The surface that this minibinder covered on its target, an ACB domain-containing protein from leotiomyceta, was formed by helices and adjoining loops. It offered two phenylalanines, a lysine and a tyrosine, with acidic residues alongside.

Target sequence: MPVPKTPEFEAAVVASRKLVSKPSDDELLEMYALFKQGTQDPPFEEAPKPGTFDFKGKYKHSSWKKLVDEGLSPEDAQIKYVELIEKLKEKYGYDEGKEPEQVGGK

Starting binder: GEPVPFRIMEIDFKDYTNIYVIGEVKKRKAALEFRFDKKTGLATYVGAIDENGEPIPPSKIKQPFKPMSYDEAISKAKKAIEKYLNQ

Here is the predicted structure of the unmutated complex.
């Protein structure tokens, strides 16, 4: 079952698309893992496994699995995601006046 | 054809970059992994896997374990993969 998004989490997701500079792969993996754990859409056990030579996908899967193994609740993952985005805004800059991207990822 | 197509994937961490050199001929594949230390500027061979994700043993892909430059690592990886994939 998907986990409801808090208003703070929804705002953080929008903000993550307004960073002035691109985060490192470490930070992108952490963002990914917290987002997936926080939303559970799909849950980890139902997520497709990465292909043999999909090394980025393997790091994504492994980063998320770490949170699962630690027992991080979806609610706490959303809180940690918000905290991470606030840190990234400080580190990489944030353009509050920028329109949120209407990503065609749907 | 007779040349082996290669692609390079990099995953950039705080203190190091993982580098994957990947070659494929027909249904056979090999990926060699190096860890590039950002402080020293040197890459260290980590290992190799085949198309099934199984380790390729040193008896089939021999690589020096001494640290080397980024360009040397790429060049040696391509040569080793070509030899392995073409038998």
């Amino acid at each position: 079952m998907p986990v409801p998004k808090t208003p703070e989490f929804e705002a953080a997701v929008v903000a993550s698309r307004k960073l002035v500079s691109k985060p490192s792969d470490d930070e992108l993996l952490e963002m990914y893992a917290l987002f997936k754990q926080g939303t559970q859409d799909p849950p980890f056990e139902e997520a497709p496994k990465p292909g043999t030579f999909d090394f980025k996908g393997k790091y994504k899967h492994s980063s998320w699995k770490k949170l699962v193994d630690e027992g991080l609740s979806p609610e706490d993952a959303q809180i940690k995601y918000v905290e991470l985005i606030e840190k990234l805004k400080e580190k990489y800059g944030y353009d509050e006046g920028k329109e949120p991207e209407q990503v065609g990822g749907k | 054809g007779e040349p082996v197509p290669f692609r390079i994937m990099e995953i950039d961490f705080k203190d190091y970059t993982n580098i994957y050199v990947i070659g494929e001929v027909k249904k056979r594949k090999a990926a060699l992994e190096f860890r590039f230390d950002k402080k020293t500027g040197l890459a260290t061979y980590v290992g190799a896997i085949d198309e099934n994700g199984e380790p390729i043993p040193p008896s089939k892909i021999k690589q020096p374990f001494k640290p080397m430059s980024y360009d040397e690592a790429i060049s040696k990886a391509k040569k080793a993969i070509e030899k392995y994939l073409n038998q």

All structures and binding effects were computed with a model, not measured.

In the starting model, the binder's strands lay against target F53, F55, K56 and Y59, while its first strand and the following loop reached target D25 and D26. Each design made substitutions in the current lead, the best binder so far.

The first design was N18E+A31M. Binder N18 had hydrogen-bonded to target Y59, and A31 had rested against target F53 and F55. Taken together, the substitutions appeared to strongly disfavor predicted binding. No reliable complex emerged; methionine may have been too bulky for alanine's place.

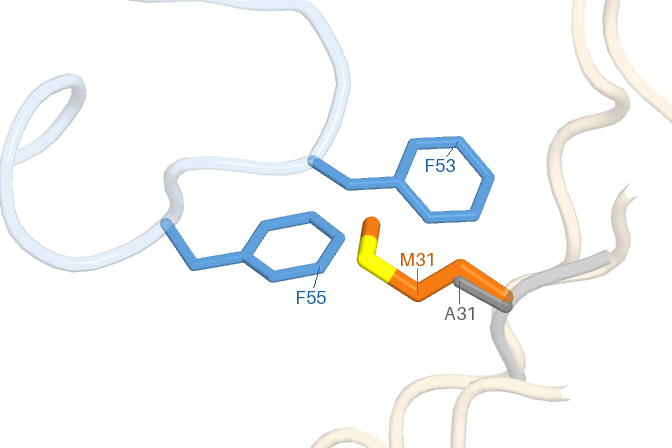
A31M overlaid on the earlier pose, with the old side chain gray, the new one orange, and target F53 and F55 blue. Throughout, dashed lines are the polar contacts of just the one model drawn; the description keeps to bonds found in a majority of the models.

In I22H+K29F, both original residues had touched target F53, and I22 also met target F55. Swapping in this pair was predicted to leave a much weaker binder. The model could not place it with confidence. Polar histidine perhaps suited the phenylalanines poorly.

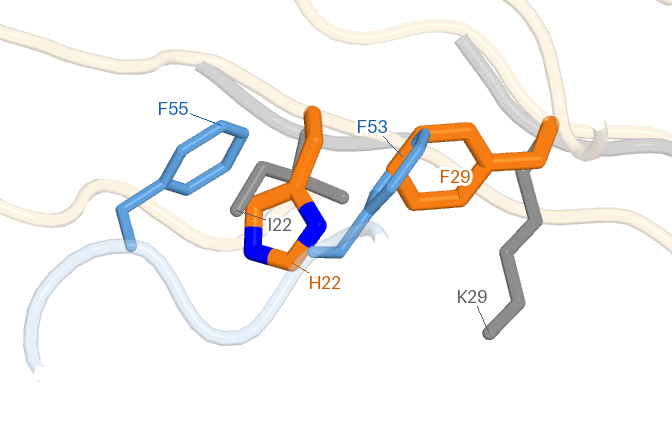
I22H+K29F overlaid on the earlier pose, beside target F53 and F55.

M9Q+I11L replaced a methionine lying on target F55 and an isoleucine touching target D25, F55, K56 and Y59. As far as predicted binding went, the pair was beneficial, and it became the current lead. Binder Q9 still met target F55 and added hydrogen bonds to the backbone of target F53, F55 and K56, while L11 kept isoleucine's contacts except target F55. Glutamine's amide can both donate and accept hydrogen bonds, a plausible advantage, although neither substitution was tested alone.

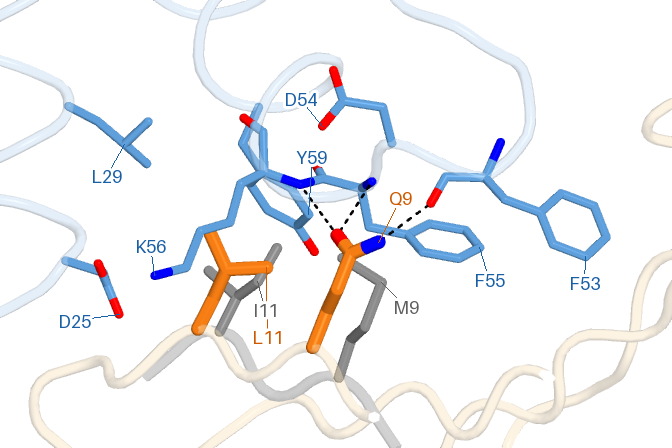
M9Q+I11L with target D25, F53, F55, K56 and Y59.

Next came E2S+Q9E+L11I+D12E. Besides changing Q9 and L11, it replaced E2, which had no lasting contact, and D12, whose backbone bonded to target D25. Introducing the set lowered predicted affinity. Binder E9 kept a backbone bond only to target K56, and I11 lacked leucine's contact with target D25, although binder R7 and Y20 gained contacts. Charged glutamate cannot donate hydrogen bonds, which may have contributed.

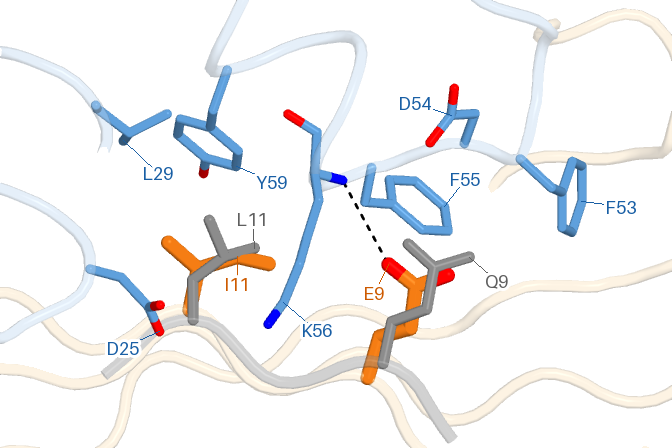
Q9E+L11I with target D25, F53, F55, K56 and Y59.

D12N+P55F changed the aspartate bonded to target D25 and a proline with no steady target contact. Together they appeared to favor binding in the model, and both were carried forward. Binder N12 kept the same backbone bonds, the new phenylalanine made no steady contact, and binder Y20 now leaned on target Y59. These contacts did not clearly explain the gain.

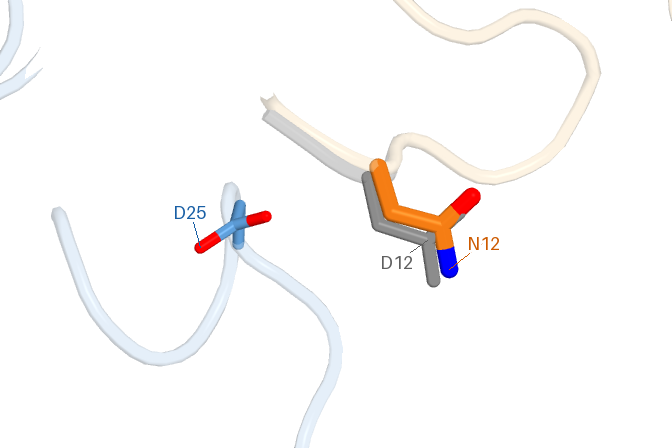
D12N beside target D25.

In L11F+Y20L, the leucine had touched target D25, K56 and Y59, while the tyrosine had lain against target F55 and Y59, hydrogen-bonding to the latter. The swap was expected to give a weaker binder. Binder L20 reached only target F55, F11 traded target D25 for F55, and Q9 lost most of its contacts. A new bond from binder E33 to target Y59 apparently did not compensate.

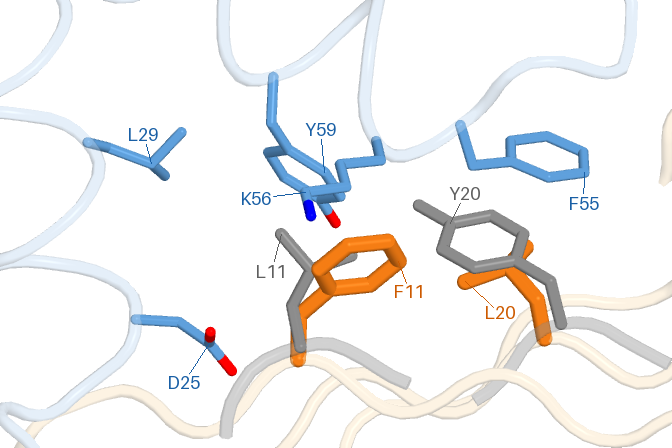
L11F+Y20L with target D25, F55, K56 and Y59.

R7L+Q9E+L11A+K29R altered Q9 and L11 again, along with R7, which grazed target F53, and K29, which rested on it. For predicted binding, the set was highly detrimental. Binder R29 retained target F53, but L7 made no steady contact, E9 only brushed its partners, and A11 reached just target Y59. The first strand had probably lost much of its grip.

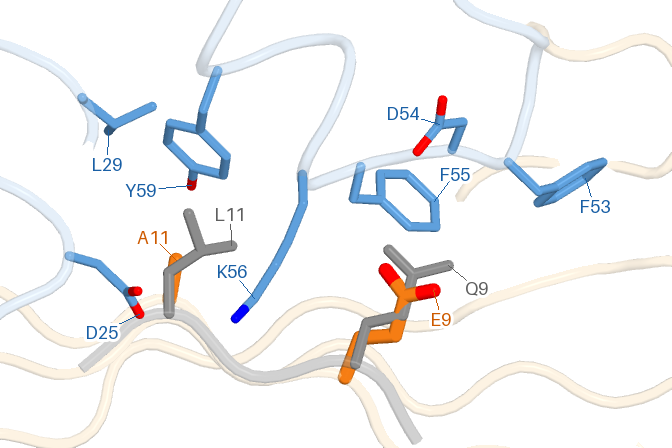
Q9E+L11A with target D25, F53, F55, K56 and Y59.

In E10R+F13Y+A31P+E33Y, the glutamates had only skimmed the target, F13 had touched target D25, D26 and Y59, and A31 had met target F53 and F55. Introducing these substitutions sharply lowered computed affinity. No dependable pose resulted. Proline lacks a backbone amide hydrogen and may have disrupted the third strand.

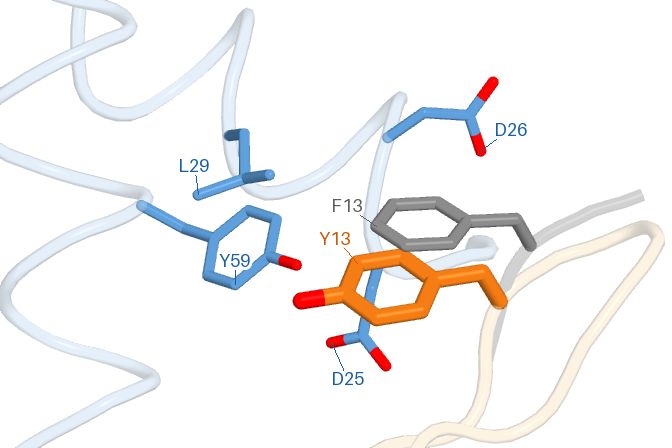
F13Y overlaid on the earlier pose, near target D25, D26, L29 and Y59.

L11V+F13Y changed residues that both touched target D25 and Y59, with L11 also reaching target K56 and F13 target D26. As a pair, they appeared to disfavor modelled binding. Binder V11 retained only target Y59, and Y13 lost target D25, which binder N12 now packed against. Valine may have been too short to span leucine's contacts.

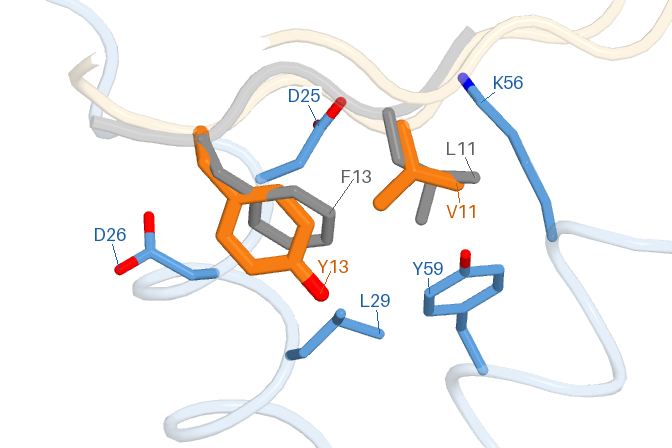
L11V+F13Y with target D25, D26, K56 and Y59.

L11K+A31G replaced the leucine beside target K56 and the alanine against the target's phenylalanines. Swapping these in left a far weaker binder by prediction, with no trustworthy placement. Lysine could have been repelled by target K56, and glycine could have loosened the strand.

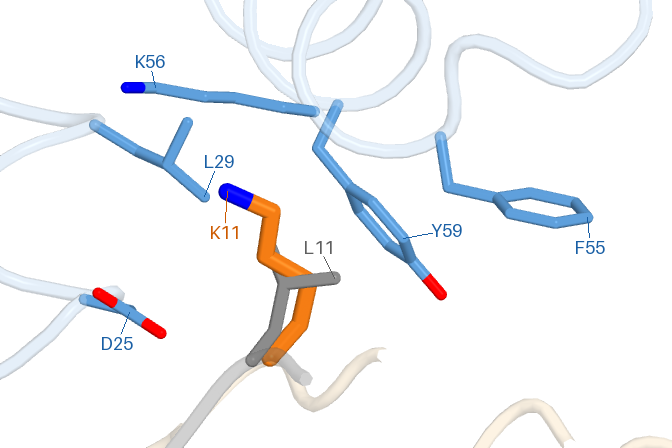
L11K with target D25, F55, K56 and Y59.

In F13M+K29R+A48S+D50N, F13 had contacted target D25, D26 and Y59. Binder K29 had rested on target F53, D50 had grazed it, and A48 had no steady partner. In terms of predicted binding, the combination was beneficial, and it became the current lead. Each new residue kept its predecessor's contacts, leaving the gain unexplained. Flexible methionine may have fitted better, or removing a negative charge may have helped near an acidic surface.

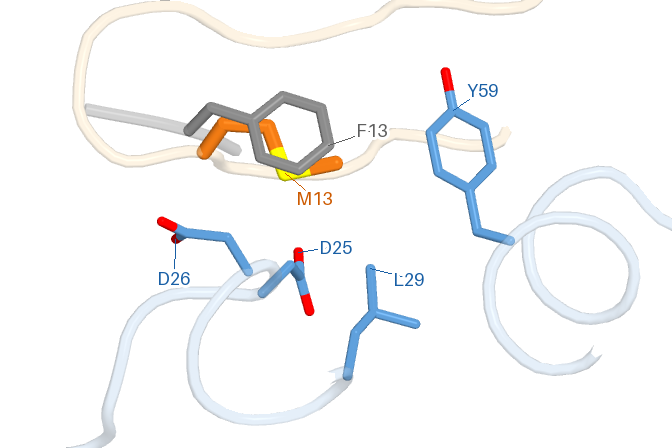
F13M with target D25, D26, L29 and Y59.

Q9E+M13Y exchanged the glutamine bonded to the target backbone and the methionine touching target D25, D26 and Y59. Introducing the pair greatly reduced expected affinity. Binder E9 lost its bond to target F53 and sat near target D54, suggesting charge repulsion. Binder Y13 touched only target D26, and binder K14 lost its backbone bond to that residue.

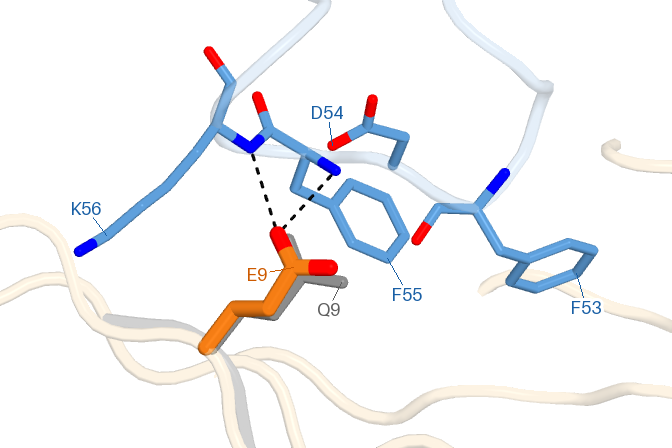
Q9E with target F53, D54, F55 and K56.

For L11F+I49G, the leucine now lay against target K56 and Y59, and the isoleucine against target F53 and F55. Taken jointly, the substitutions appeared to weigh heavily against predicted binding. The pose was uncertain, but glycine presumably removed nonpolar support for the target's phenylalanines.

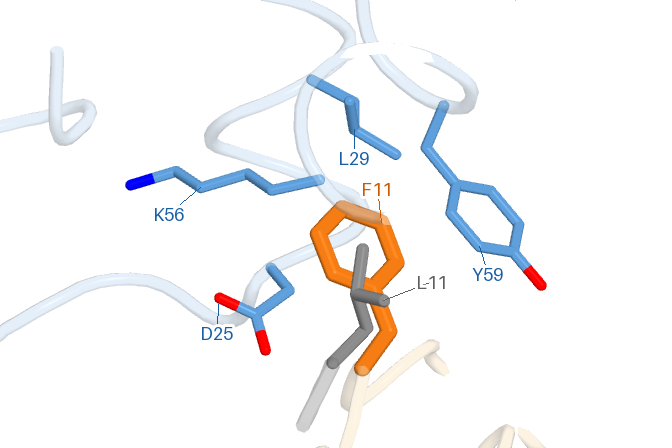
L11F with target D25, L29, K56 and Y59.

E10A+L11Y+N18M+R29F changed that same leucine, the marginal E10, the asparagine bonded to target Y59, and the arginine on target F53. The exchange was predicted to yield a much weaker binder. Without a reliable complex the cause stayed open, although methionine could not have reproduced asparagine's hydrogen bonding.

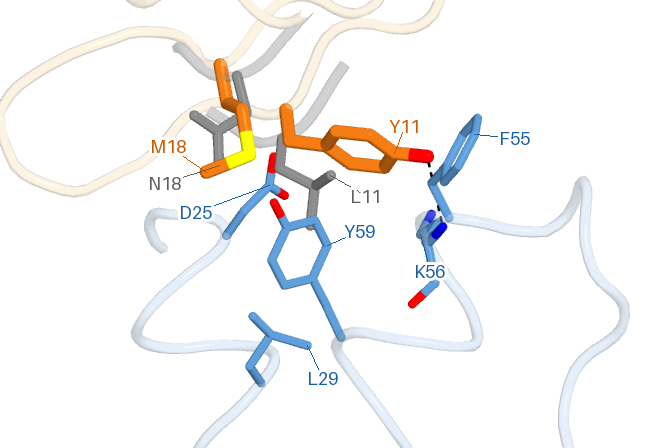
L11Y+N18M with target D25, F55, K56 and Y59.

L11V+I49L revisited the leucine on target K56 and Y59 and the isoleucine on target F53 and F55. As far as computed binding went, it was severely detrimental. Binder L49 added target T52, but V11 lost target K56, M13 lost target D25, and K14 lost its bond to target D26. Even conservative substitutions, it seemed, could unsettle the neighboring loop.

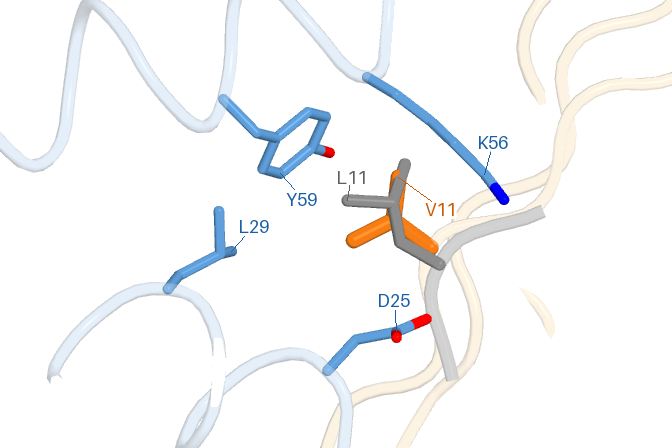
L11V with target D25, L29, K56 and Y59.

In R7Y+L11I, the arginine had brushed target F53, and the leucine had met target K56 and Y59. Introducing both lowered modelled affinity. Binder Y7 found no steady partner, and I11 added target F55. However, binder M13 lost target D25 and Y59, and K14 its bond to target D26, losses that may have outweighed the new packing.

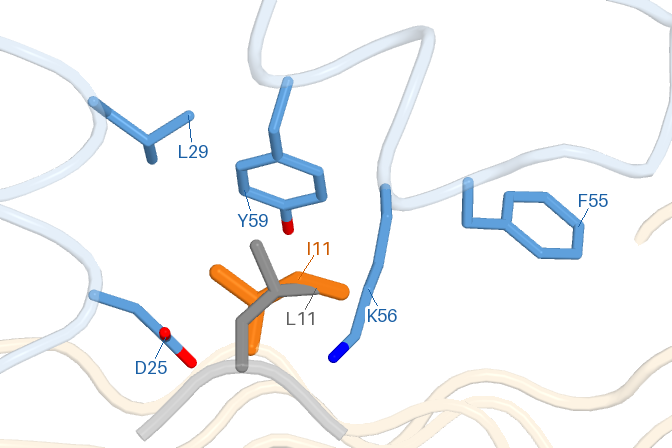
L11I with target D25, F55, K56 and Y59.

L11S+I22G replaced the leucine on target K56 and Y59 and the isoleucine on target F55. Together they appeared to strongly disfavor binding in the model, which settled on no convincing pose. Shrinking both side chains probably removed too much nonpolar surface.

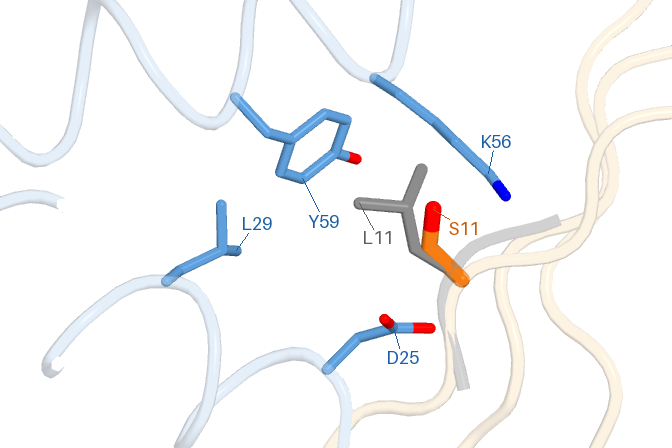
L11S overlaid on the earlier pose, near target D25, L29, K56 and Y59.

The best design overall carried M9Q+I11L+D12N+F13M+K29R+A48S+D50N+P55F. It was predicted to bind far better than the start, with a confidently modelled interface.

Final binder: GEPVPFRIQELNMKDYTNIYVIGEVKKRRAALEFRFDKKTGLATYVGSINENGEFIPPSKIKQPFKPMSYDEAISKAKKAIEKYLNQ

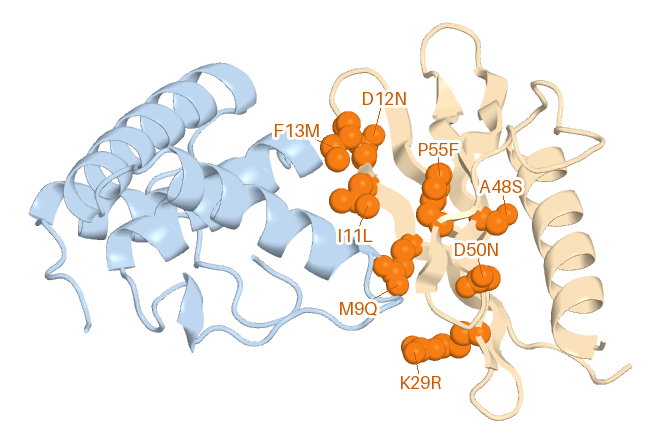
The final complex, with the target pale blue, the binder pale orange, and side chains that differ from the start as orange spheres.

The predictions favored a binder that offered glutamine at position 9 to the backbone of target F53, F55 and K56, and leucine at 11 to target K56 and Y59. Binder N18 and Y20 supplied hydrogen bonds to target Y59, while M13 and the backbone at 12 and 14 engaged target D25 and D26. The target's phenylalanines were cradled by aliphatic I22 and I49, small A31 and long R29. Designs fared worse with glutamate at 9, tyrosine at 13, any tested replacement of L11, or glycine at 22, 31 or 49. Those substitutions always came with others, so each was a caution from the predictions rather than a proven cause.